# Shaping a nanobody against succinate dehydrogenase

The surface covered by the binder is mostly helical, with a few loop residues, and mixes nonpolar side chains with uncharged polar ones. It belongs to succinate dehydrogenase from Paracoccaceae, and the sequence here may represent one domain of that protein.

Target sequence: MLRVGIMIGFVALAGCGGGAVQQSAEDVARAAAKTVVNTAVQSQFPALNASMVTDCIIDNASLDEVLLISKDAVTASPTAQTIAMVSDIANRPGTIQCFADKGTALLAK

The binder is a nanobody (VHH) of 113 residues, whose variable loops are CDR1, CDR2 and CDR3.

Starting sequence: QVQLQESGGGLVQPGGSLRLSCAASGTISGLNPMGWYRQAPGKERELVASIRTFDNIKYAESVEGRFTISRDNVKNTLYLQMNSLKPEDTAMYYCRDRLTNSWGQGTQVTVSS

This is the structural model for those sequences.
Amino acid sequence: MLRVGIMIGFVALAGCGGGAVQQSAEDVARAAAKTVVNTAVQSQFPALNASMVTDCIIDNASLDEVLLISKDAVTASPTAQTIAMVSDIANRPGTIQCFADKGTALLAK
Amino acid sequence: QVQLQESGGGLVQPGGSLRLSCAASGTISGLNPMGWYRQAPGKERELVASIRTFDNIKYAESVEGRFTISRDNVKNTLYLQMNSLKPEDTAMYYCRDRLTNSWGQGTQVTVSS
């Protein structure tokens, strides 16, 4: 009595384009997240090279975290949730090692 | 290397308060994970409170709610506000820079009636 519809083909289109679109969106989000993190780093560590500190933090963030941080780029300052997330990332073993590896280079402006 | 100088210890009655300070030189201001540790007579040195990059803070269970760690990145000074002090808080208190593994010389805290 009731005809079951045939599931046609949108799966193939979505699957084919995801990689390239993902990379472009990730690059945009990462740049926006760096702006947000730079603001927080400049505020917290005025004597340091903010871009170097930021690079260590963002390089150790997951894509999901980068995307969440990037949403604050449209505000004048990072939200409390974003500051907490940035702080968590900054204290990961990989991020701490990044700071240690750069050493006094972090003082170069 | 990093040089750390603690101050603010002393004798206080139970329920009293003290504020410890740790002046740091040579540290990368605000970036270094730092902490307060204590050692009571006959015991191992134990973590009391840590403050890490972006003021990520942890406390020992025995002091949570009573002690507050903070840091002034402009003055390069680490603080420990100690409220509701108990006799079991009696110990030598040490400041540590965990990035450089540097220790201060300690400041004595004695809680006694």

Numbering is sequential along each chain and follows no antibody scheme. All structures, and all verdicts on whether a mutation strengthens, weakens or maintains binding, come from computation rather than measurement. Each design is built from and compared with the template, meaning the best design so far. The first template is the starting nanobody, which has no reliably predicted position on the target.

## 1. R52->E

Binder R52, in CDR2, becomes glutamate. The arginine has no assignable partners, since the template's placement is uncertain.

The design is inferior by the score and is dropped. Its placement is also uncertain, so contacts cannot explain the result, although the negative charge may be unwelcome.

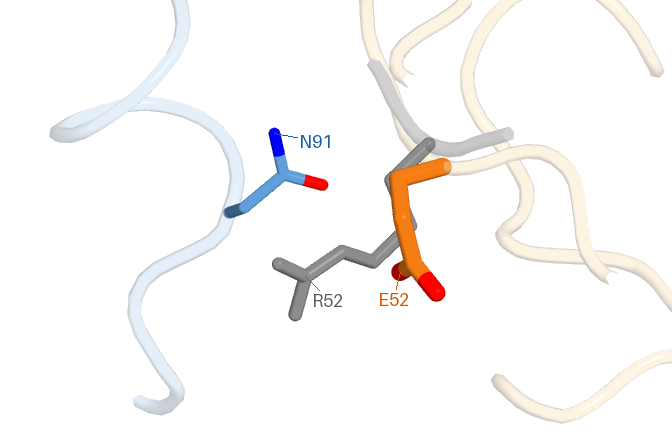
R52->E is shown with the old side chain in gray, the new one in orange and target N91 in blue. In every panel, a dashed line is a polar contact in that particular model; the description keeps to bonds found in a majority of the models.

## 2. S29->M and R52->N

Binder S29 in CDR1 becomes methionine, and R52 becomes asparagine. Neither original residue has established contacts.

By the score, this pair is inferior, and the template stays. No dependable binding mode emerges, and the cost could come from either mutation.

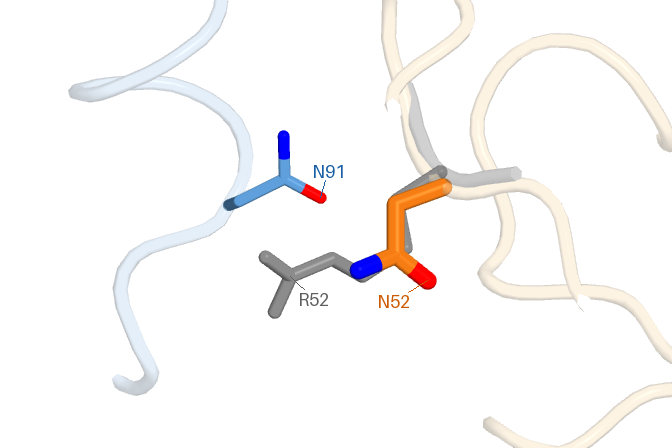
The R52->N mutation is drawn with target N91.

## 3. R52->L

Binder R52, still without known partners, becomes the nonpolar leucine.

The result is about level with the template by the score and is not retained. The complex remains undefined, but the tie suggests that a positive charge here is dispensable in the starting nanobody.

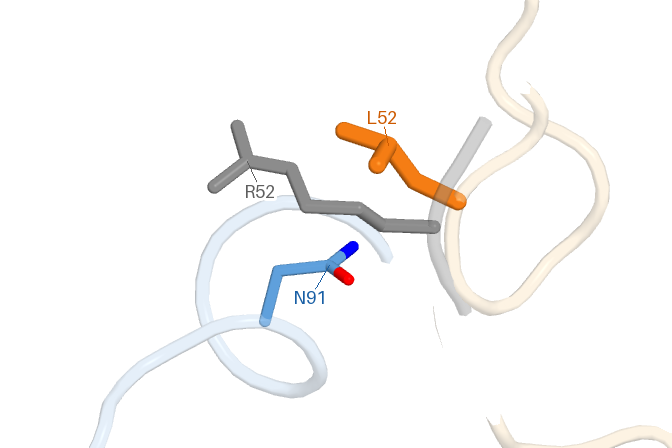
R52->L appears alongside target N91.

## 4. T53->V

Binder T53 in CDR2, which also has no assignable contacts, becomes valine. This exchanges a hydroxyl for a methyl group with little change in shape.

The design is far superior by the score and becomes the template. The nanobody now has a well-defined placement, in which binder V53 rests against target F45, A90, N91 and F99, and its backbone hydrogen-bonds to target N91. Valine probably suits this largely nonpolar site because burying threonine's hydroxyl would cost hydrogen bonds with water.

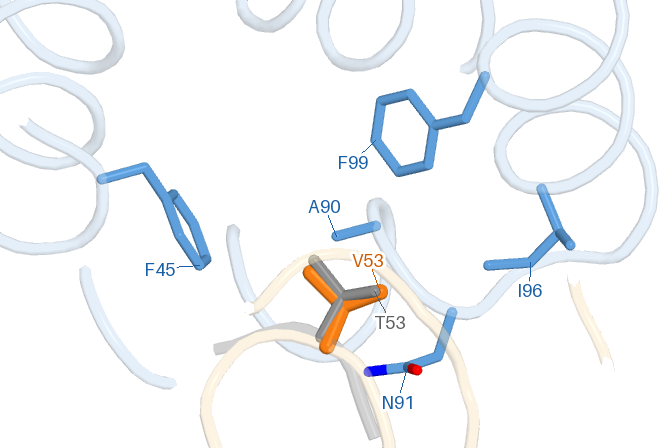
T53->V is shown among target F45, A90, N91, I96 and F99.

## 5. N56->V

Binder N56 in CDR2, which only grazes target S87 and N91, becomes valine.

The score puts the two designs roughly on a par, so the template keeps N56. The valine brushes the same residues, while binder L31 loses contact with target V53. Position 56 seems too peripheral for this change in polarity to matter much.

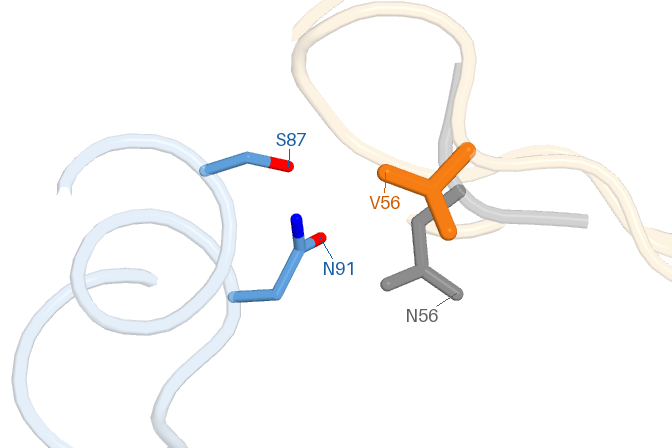
N56->V is drawn with target S87 and N91.

## 6. S29->T and N32->K

Both mutations fall in CDR1. Binder S29 makes glancing contact with target F45 and L48, and binder N32 has no consistent partner.

This design is superior by the score, and both mutations carry forward. Binder T29 has no persistent contact, and K32 only just reaches target I96. Elsewhere, binder T27 gains contact with target A100, while binder P33 and L99 lose target I96 and A100, respectively. The benefit may come from a shift in how the loops sit, but neither mutation can be credited alone.

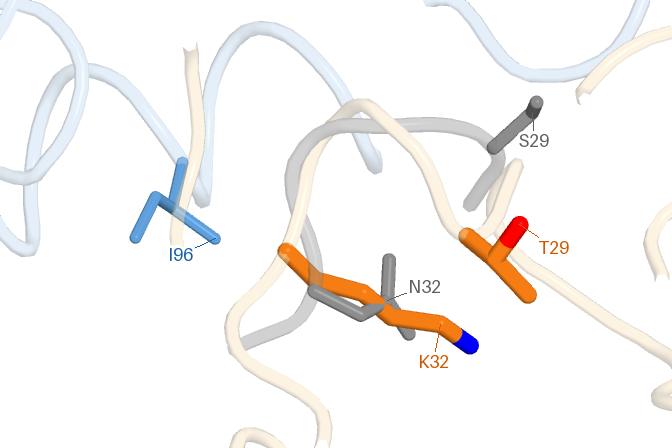
S29->T and N32->K are shown with target I96, with the old binder overlaid on the new pose.

## 7. N56->V, L99->F and N101->G

In the template, binder N56 skims target S87. In CDR3, binder L99 lies against target I96, and binder N101 makes no lasting contact.

The combination proves superior by the score and becomes the template. Binder F99 meets target I96 and Q97, binder V56 grazes target S87 and N91, and binder G101 has no regular partner. Binder I28 and P33 gain contact with target L48 and I96, respectively, and framework N73 hydrogen-bonds to the backbone of target Q44. Meanwhile, binder T27 loses target A100, and binder F54 loses target V41.

The flat ring may fit the helix surface well, and glycine may let CDR3 adjust, but their contributions are not separated here.

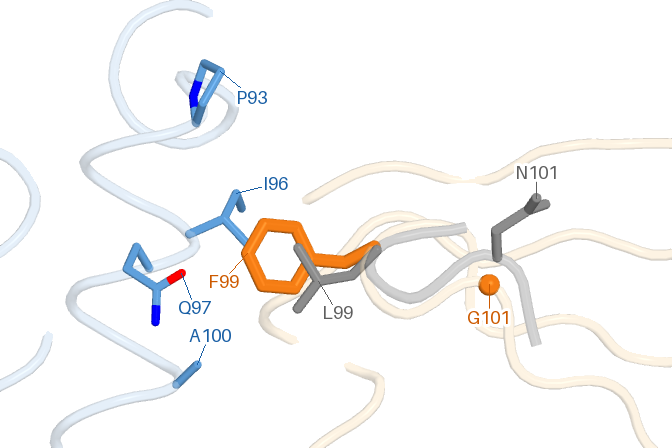
L99->F and N101->G appear with target P93, I96, Q97 and A100.

## 8. V53->M, D55->S and F99->L

Binder V53 contacts target A90 and N91, with a backbone hydrogen bond to the latter. Binder D55 in CDR2 hydrogen-bonds to target Q44, and binder F99 covers target I96 and Q97.

By the score the design is far inferior, and it is discarded. Binder M53 reaches target F45, I57 and A90, and its backbone bond moves to target S87. Binder S55 still bonds to target Q44, binder L99 retains only target I96, and binder F54 loses target A90. The longer methionine may displace CDR2, although the other mutations could share the blame.

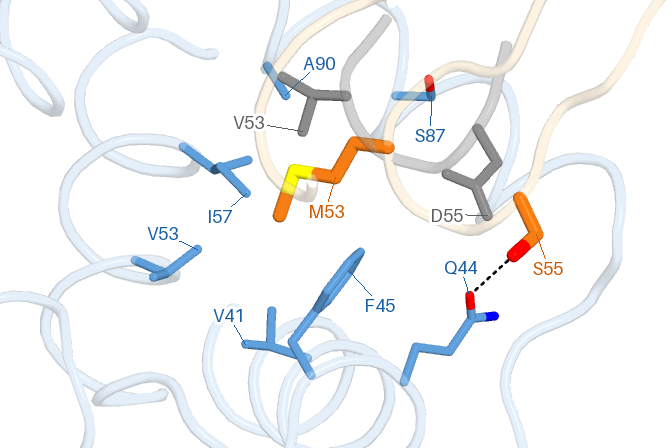
V53->M and D55->S are drawn with target V41, Q44, F45, V53, I57, S87 and A90.

## 9. F99->I

Binder F99, which lies on target I96 and Q97, becomes isoleucine.

Isoleucine is inferior by the score, so phenylalanine stays. The new side chain touches only target I96. Binder F54 regains target V41, but binder I28, L31 and P33 lose target L48, V53 and I96, respectively. Branching next to the backbone may fit poorly here and disturb the seating of CDR1.

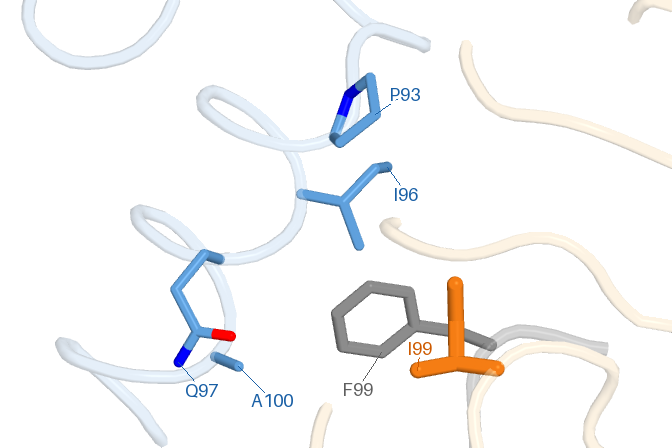
F99->I is shown with target P93, I96, Q97 and A100.

## 10. R52->G and F99->L

Binder R52, now resting against target N91, becomes glycine. Binder F99, on target I96 and Q97, reverts to leucine.

The pair is far inferior by the score and is not kept. Binder G52 hardly reaches target N91, and binder L99 contacts target I96 and A100. Binder I28 and F54 lose target L106 and I57, respectively, and binder D55 no longer bonds to target Q44. Glycine's flexibility plausibly loosens CDR2, though its effect is not isolated.

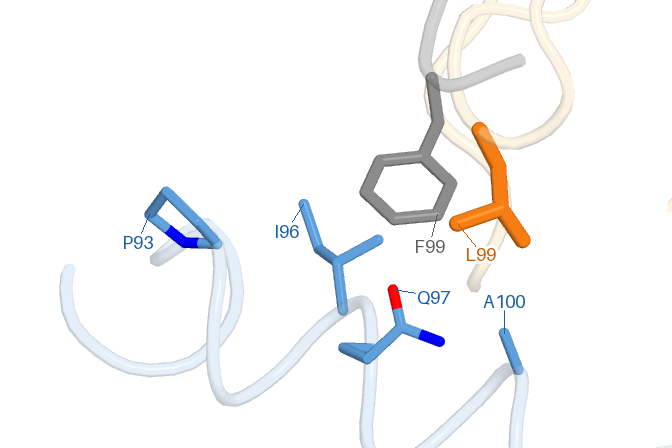
The F99->L mutation appears with target P93, I96, Q97 and A100.

## 11. R52->Y, F54->I and F99->M

Binder F54 in CDR2 nestles among target A40, Q44, F45, I57, V86, S87 and A90. Binder R52 contacts target N91, and binder F99 contacts target I96 and Q97.

The template stands, as this design is far inferior by the score. The nanobody can no longer be placed reliably. Isoleucine may fail to fill the ring's pocket, but any of the three mutations could contribute.

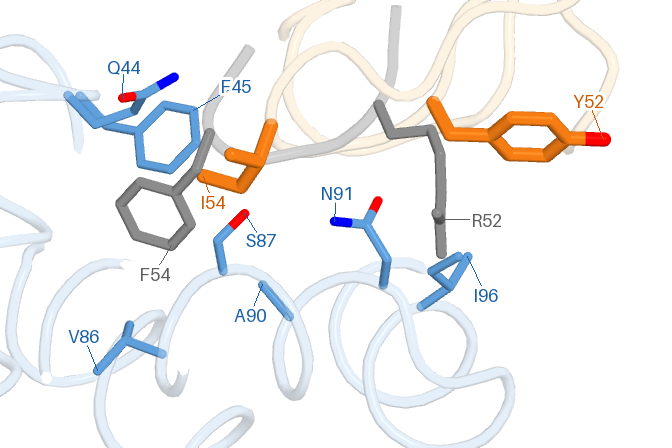
F54->I and R52->Y are shown with target Q44, F45, V86, S87, A90, N91 and I96.

## 12. L31->I, F54->K and V56->A

Binder L31 in CDR1 sits against target F45, L48, V53 and F99. Binder F54 occupies the pocket that includes target F45, I57 and V86, while binder V56 brushes target S87 and N91.

Far inferior by the score, the design is set aside. It has no trustworthy predicted arrangement. Burying a charged lysine in a mostly nonpolar pocket is a likely cost, though the other mutations cannot be cleared.

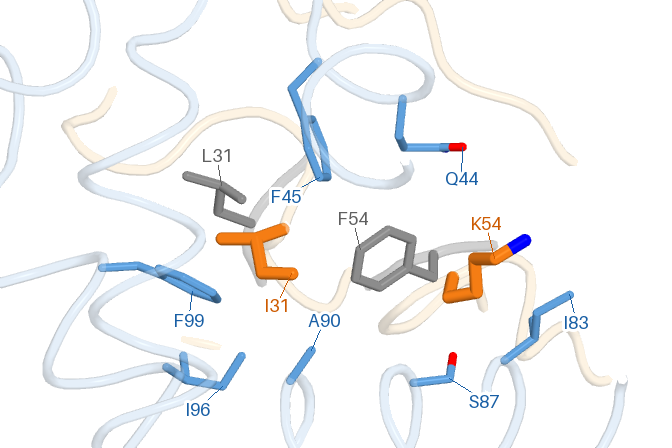
F54->K and L31->I are overlaid on the earlier design's pose, with target Q44, F45, I83, S87, A90, I96 and F99.

## 13. F99->W

Binder F99, in contact with target I96 and Q97, becomes the larger aromatic tryptophan.

This mutation is far inferior by the score and is dropped. No convincing complex remains to inspect, but the double ring may be too bulky for the space between CDR3 and the helix.

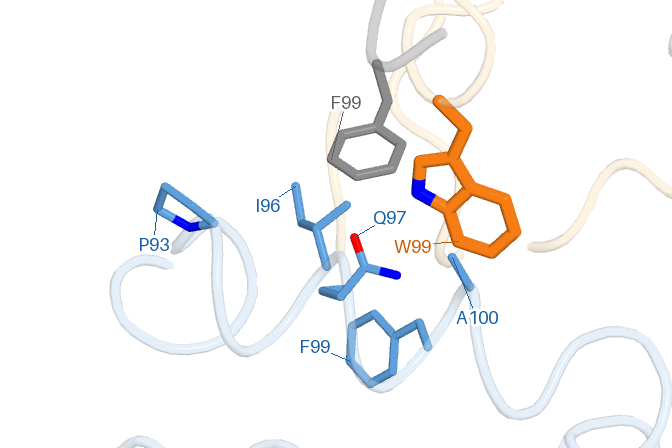
Binder F99->W is drawn with target P93, I96, Q97, F99 and A100.

## 14. F99->Q

The same binder phenylalanine, on target I96 and Q97, becomes the polar glutamine.

The design is about equivalent by the score, and the template keeps F99. Binder Q99 contacts only target I96, so neither an aromatic ring nor contact with target Q97 appears essential. Shape may matter more than polarity: like phenylalanine, glutamine avoids both isoleucine's early branch and tryptophan's bulk.

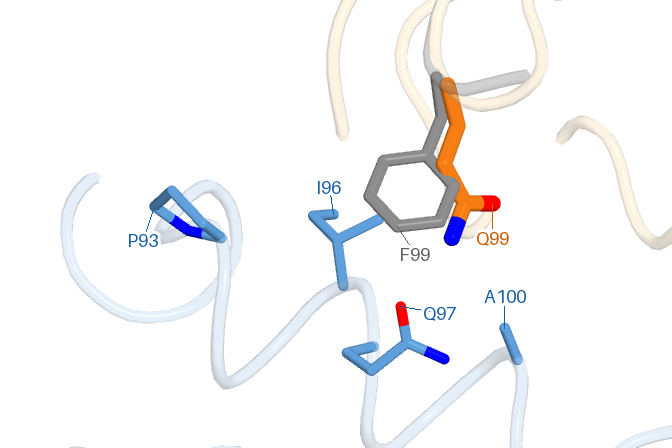
F99->Q is shown with target P93, I96, Q97 and A100.

## 15. V53->A, F54->L and V56->I

All three mutations lie in CDR2. Binder V53 meets target A90 and N91, binder F54 fills its pocket, and binder V56 skims target S87 and N91.

The result is far inferior by the score, and nothing carries forward. Binder A53 keeps the backbone bond to target N91 but packs only against target A90. Binder L54 reaches just target F45, V86 and A90, and binder I56 settles on target S87. Binder D55 trades its bond to target Q44 for contact with target F45, while binder I28 and L31 lose target L48 and F45, respectively. The smaller side chains at 53 and 54 probably leave the interface underfilled, though no single mutation is isolated.

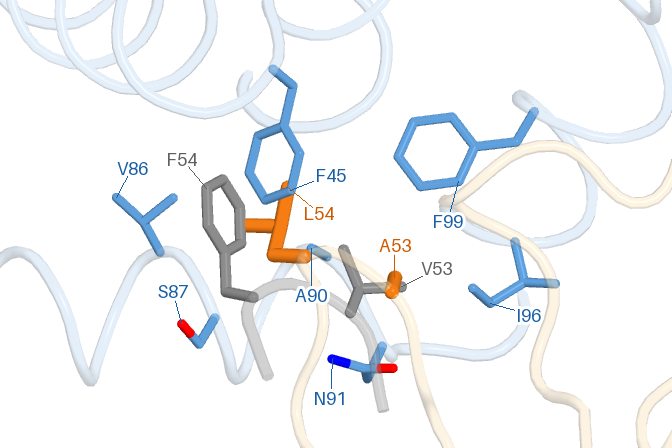
F54->L and V53->A appear with target F45, V86, S87, A90, N91, I96 and F99.

## 16. P33->F, R52->S and V53->A

Binder P33 in CDR1 rests on target I96. Binder R52 and V53 both contact target N91, and the valine also touches target A90.

By the score this combination is far inferior, leaving the template unchanged. Its placement is too uncertain for contacts to explain the loss. Replacing a rigid proline while trimming two CDR2 side chains may unsettle both loops.

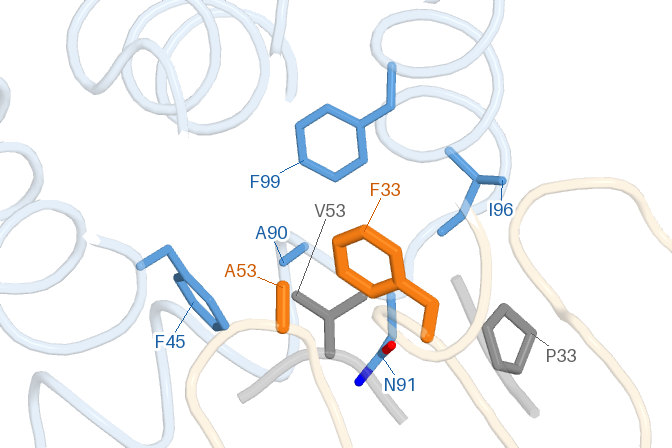
V53->A and P33->F are drawn with target F45, A90, N91, I96 and F99.

## 17. L31->R

Binder L31, surrounded by target F45, L48, V53 and F99, becomes arginine.

Arginine is far inferior by the score and is rejected. The prediction no longer settles on a binding mode. The leucine's partners are all nonpolar, so they probably cannot accommodate a long, charged side chain.

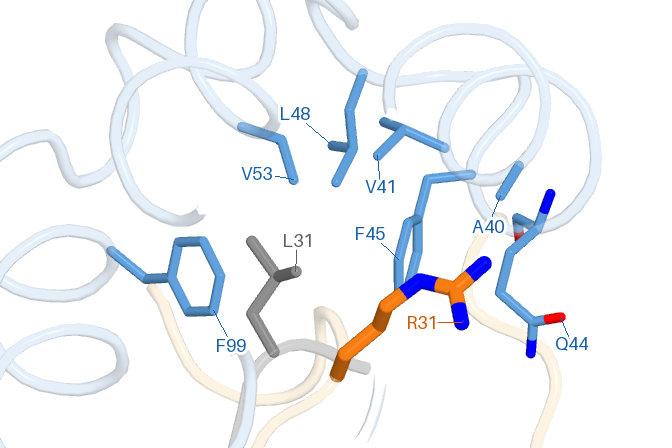
L31->R is overlaid on the earlier design's pose, with target A40, V41, Q44, F45, L48, V53 and F99.

## The resulting nanobody

The best overall is design 7, which carries S29->T, N32->K, T53->V, N56->V, L99->F and N101->G. It is far superior to the starting nanobody by the score, and its interface is predicted with confidence.

Final sequence: QVQLQESGGGLVQPGGSLRLSCAASGTITGLKPMGWYRQAPGKERELVASIRVFDVIKYAESVEGRFTISRDNVKNTLYLQMNSLKPEDTAMYYCRDRFTGSWGQGTQVTVSS

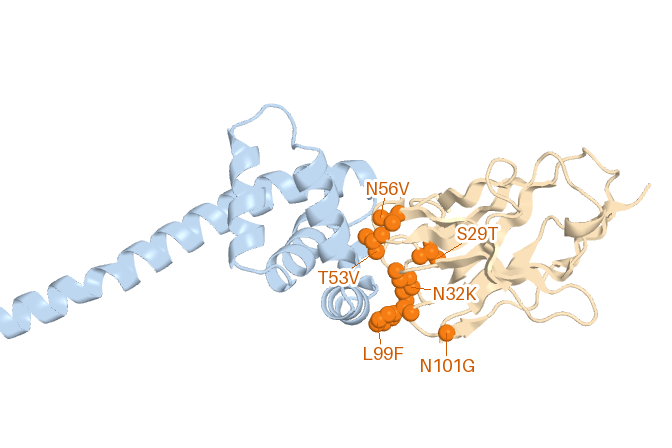
The whole final complex shows the target in pale blue, the binder in pale orange and the side chains that differ from the start as orange spheres.

## What this target wants from a binder

The predictions favor a closely fitted nonpolar core built from CDR1 and CDR2. Valine at binder position 53 has the clearest support, since it alone gives a large computed gain over threonine. Leucine at binder 31 suits the patch formed by target F45, L48, V53 and F99. Phenylalanine at binder 54 makes the broadest contacts, although its replacements are only tested alongside other mutations.

Around this core, binder I28 and P33 add nonpolar packing, and binder R52 leans on target N91. Modelled hydrogen bonds join the backbone of binder V53 to target N91, and binder D55 and N73 to target Q44. At binder 99, the predictions favor phenylalanine or glutamine against target I96, while peripheral position 56 accepts asparagine or valine.

The predictions disfavor arginine at binder 31, isoleucine and especially tryptophan at 99, and, in the starting nanobody, glutamate at 52. Once the interface is established, every tested combination that replaces binder R52, V53 or F54 is far inferior by the score, so the predictions favor keeping that stretch intact.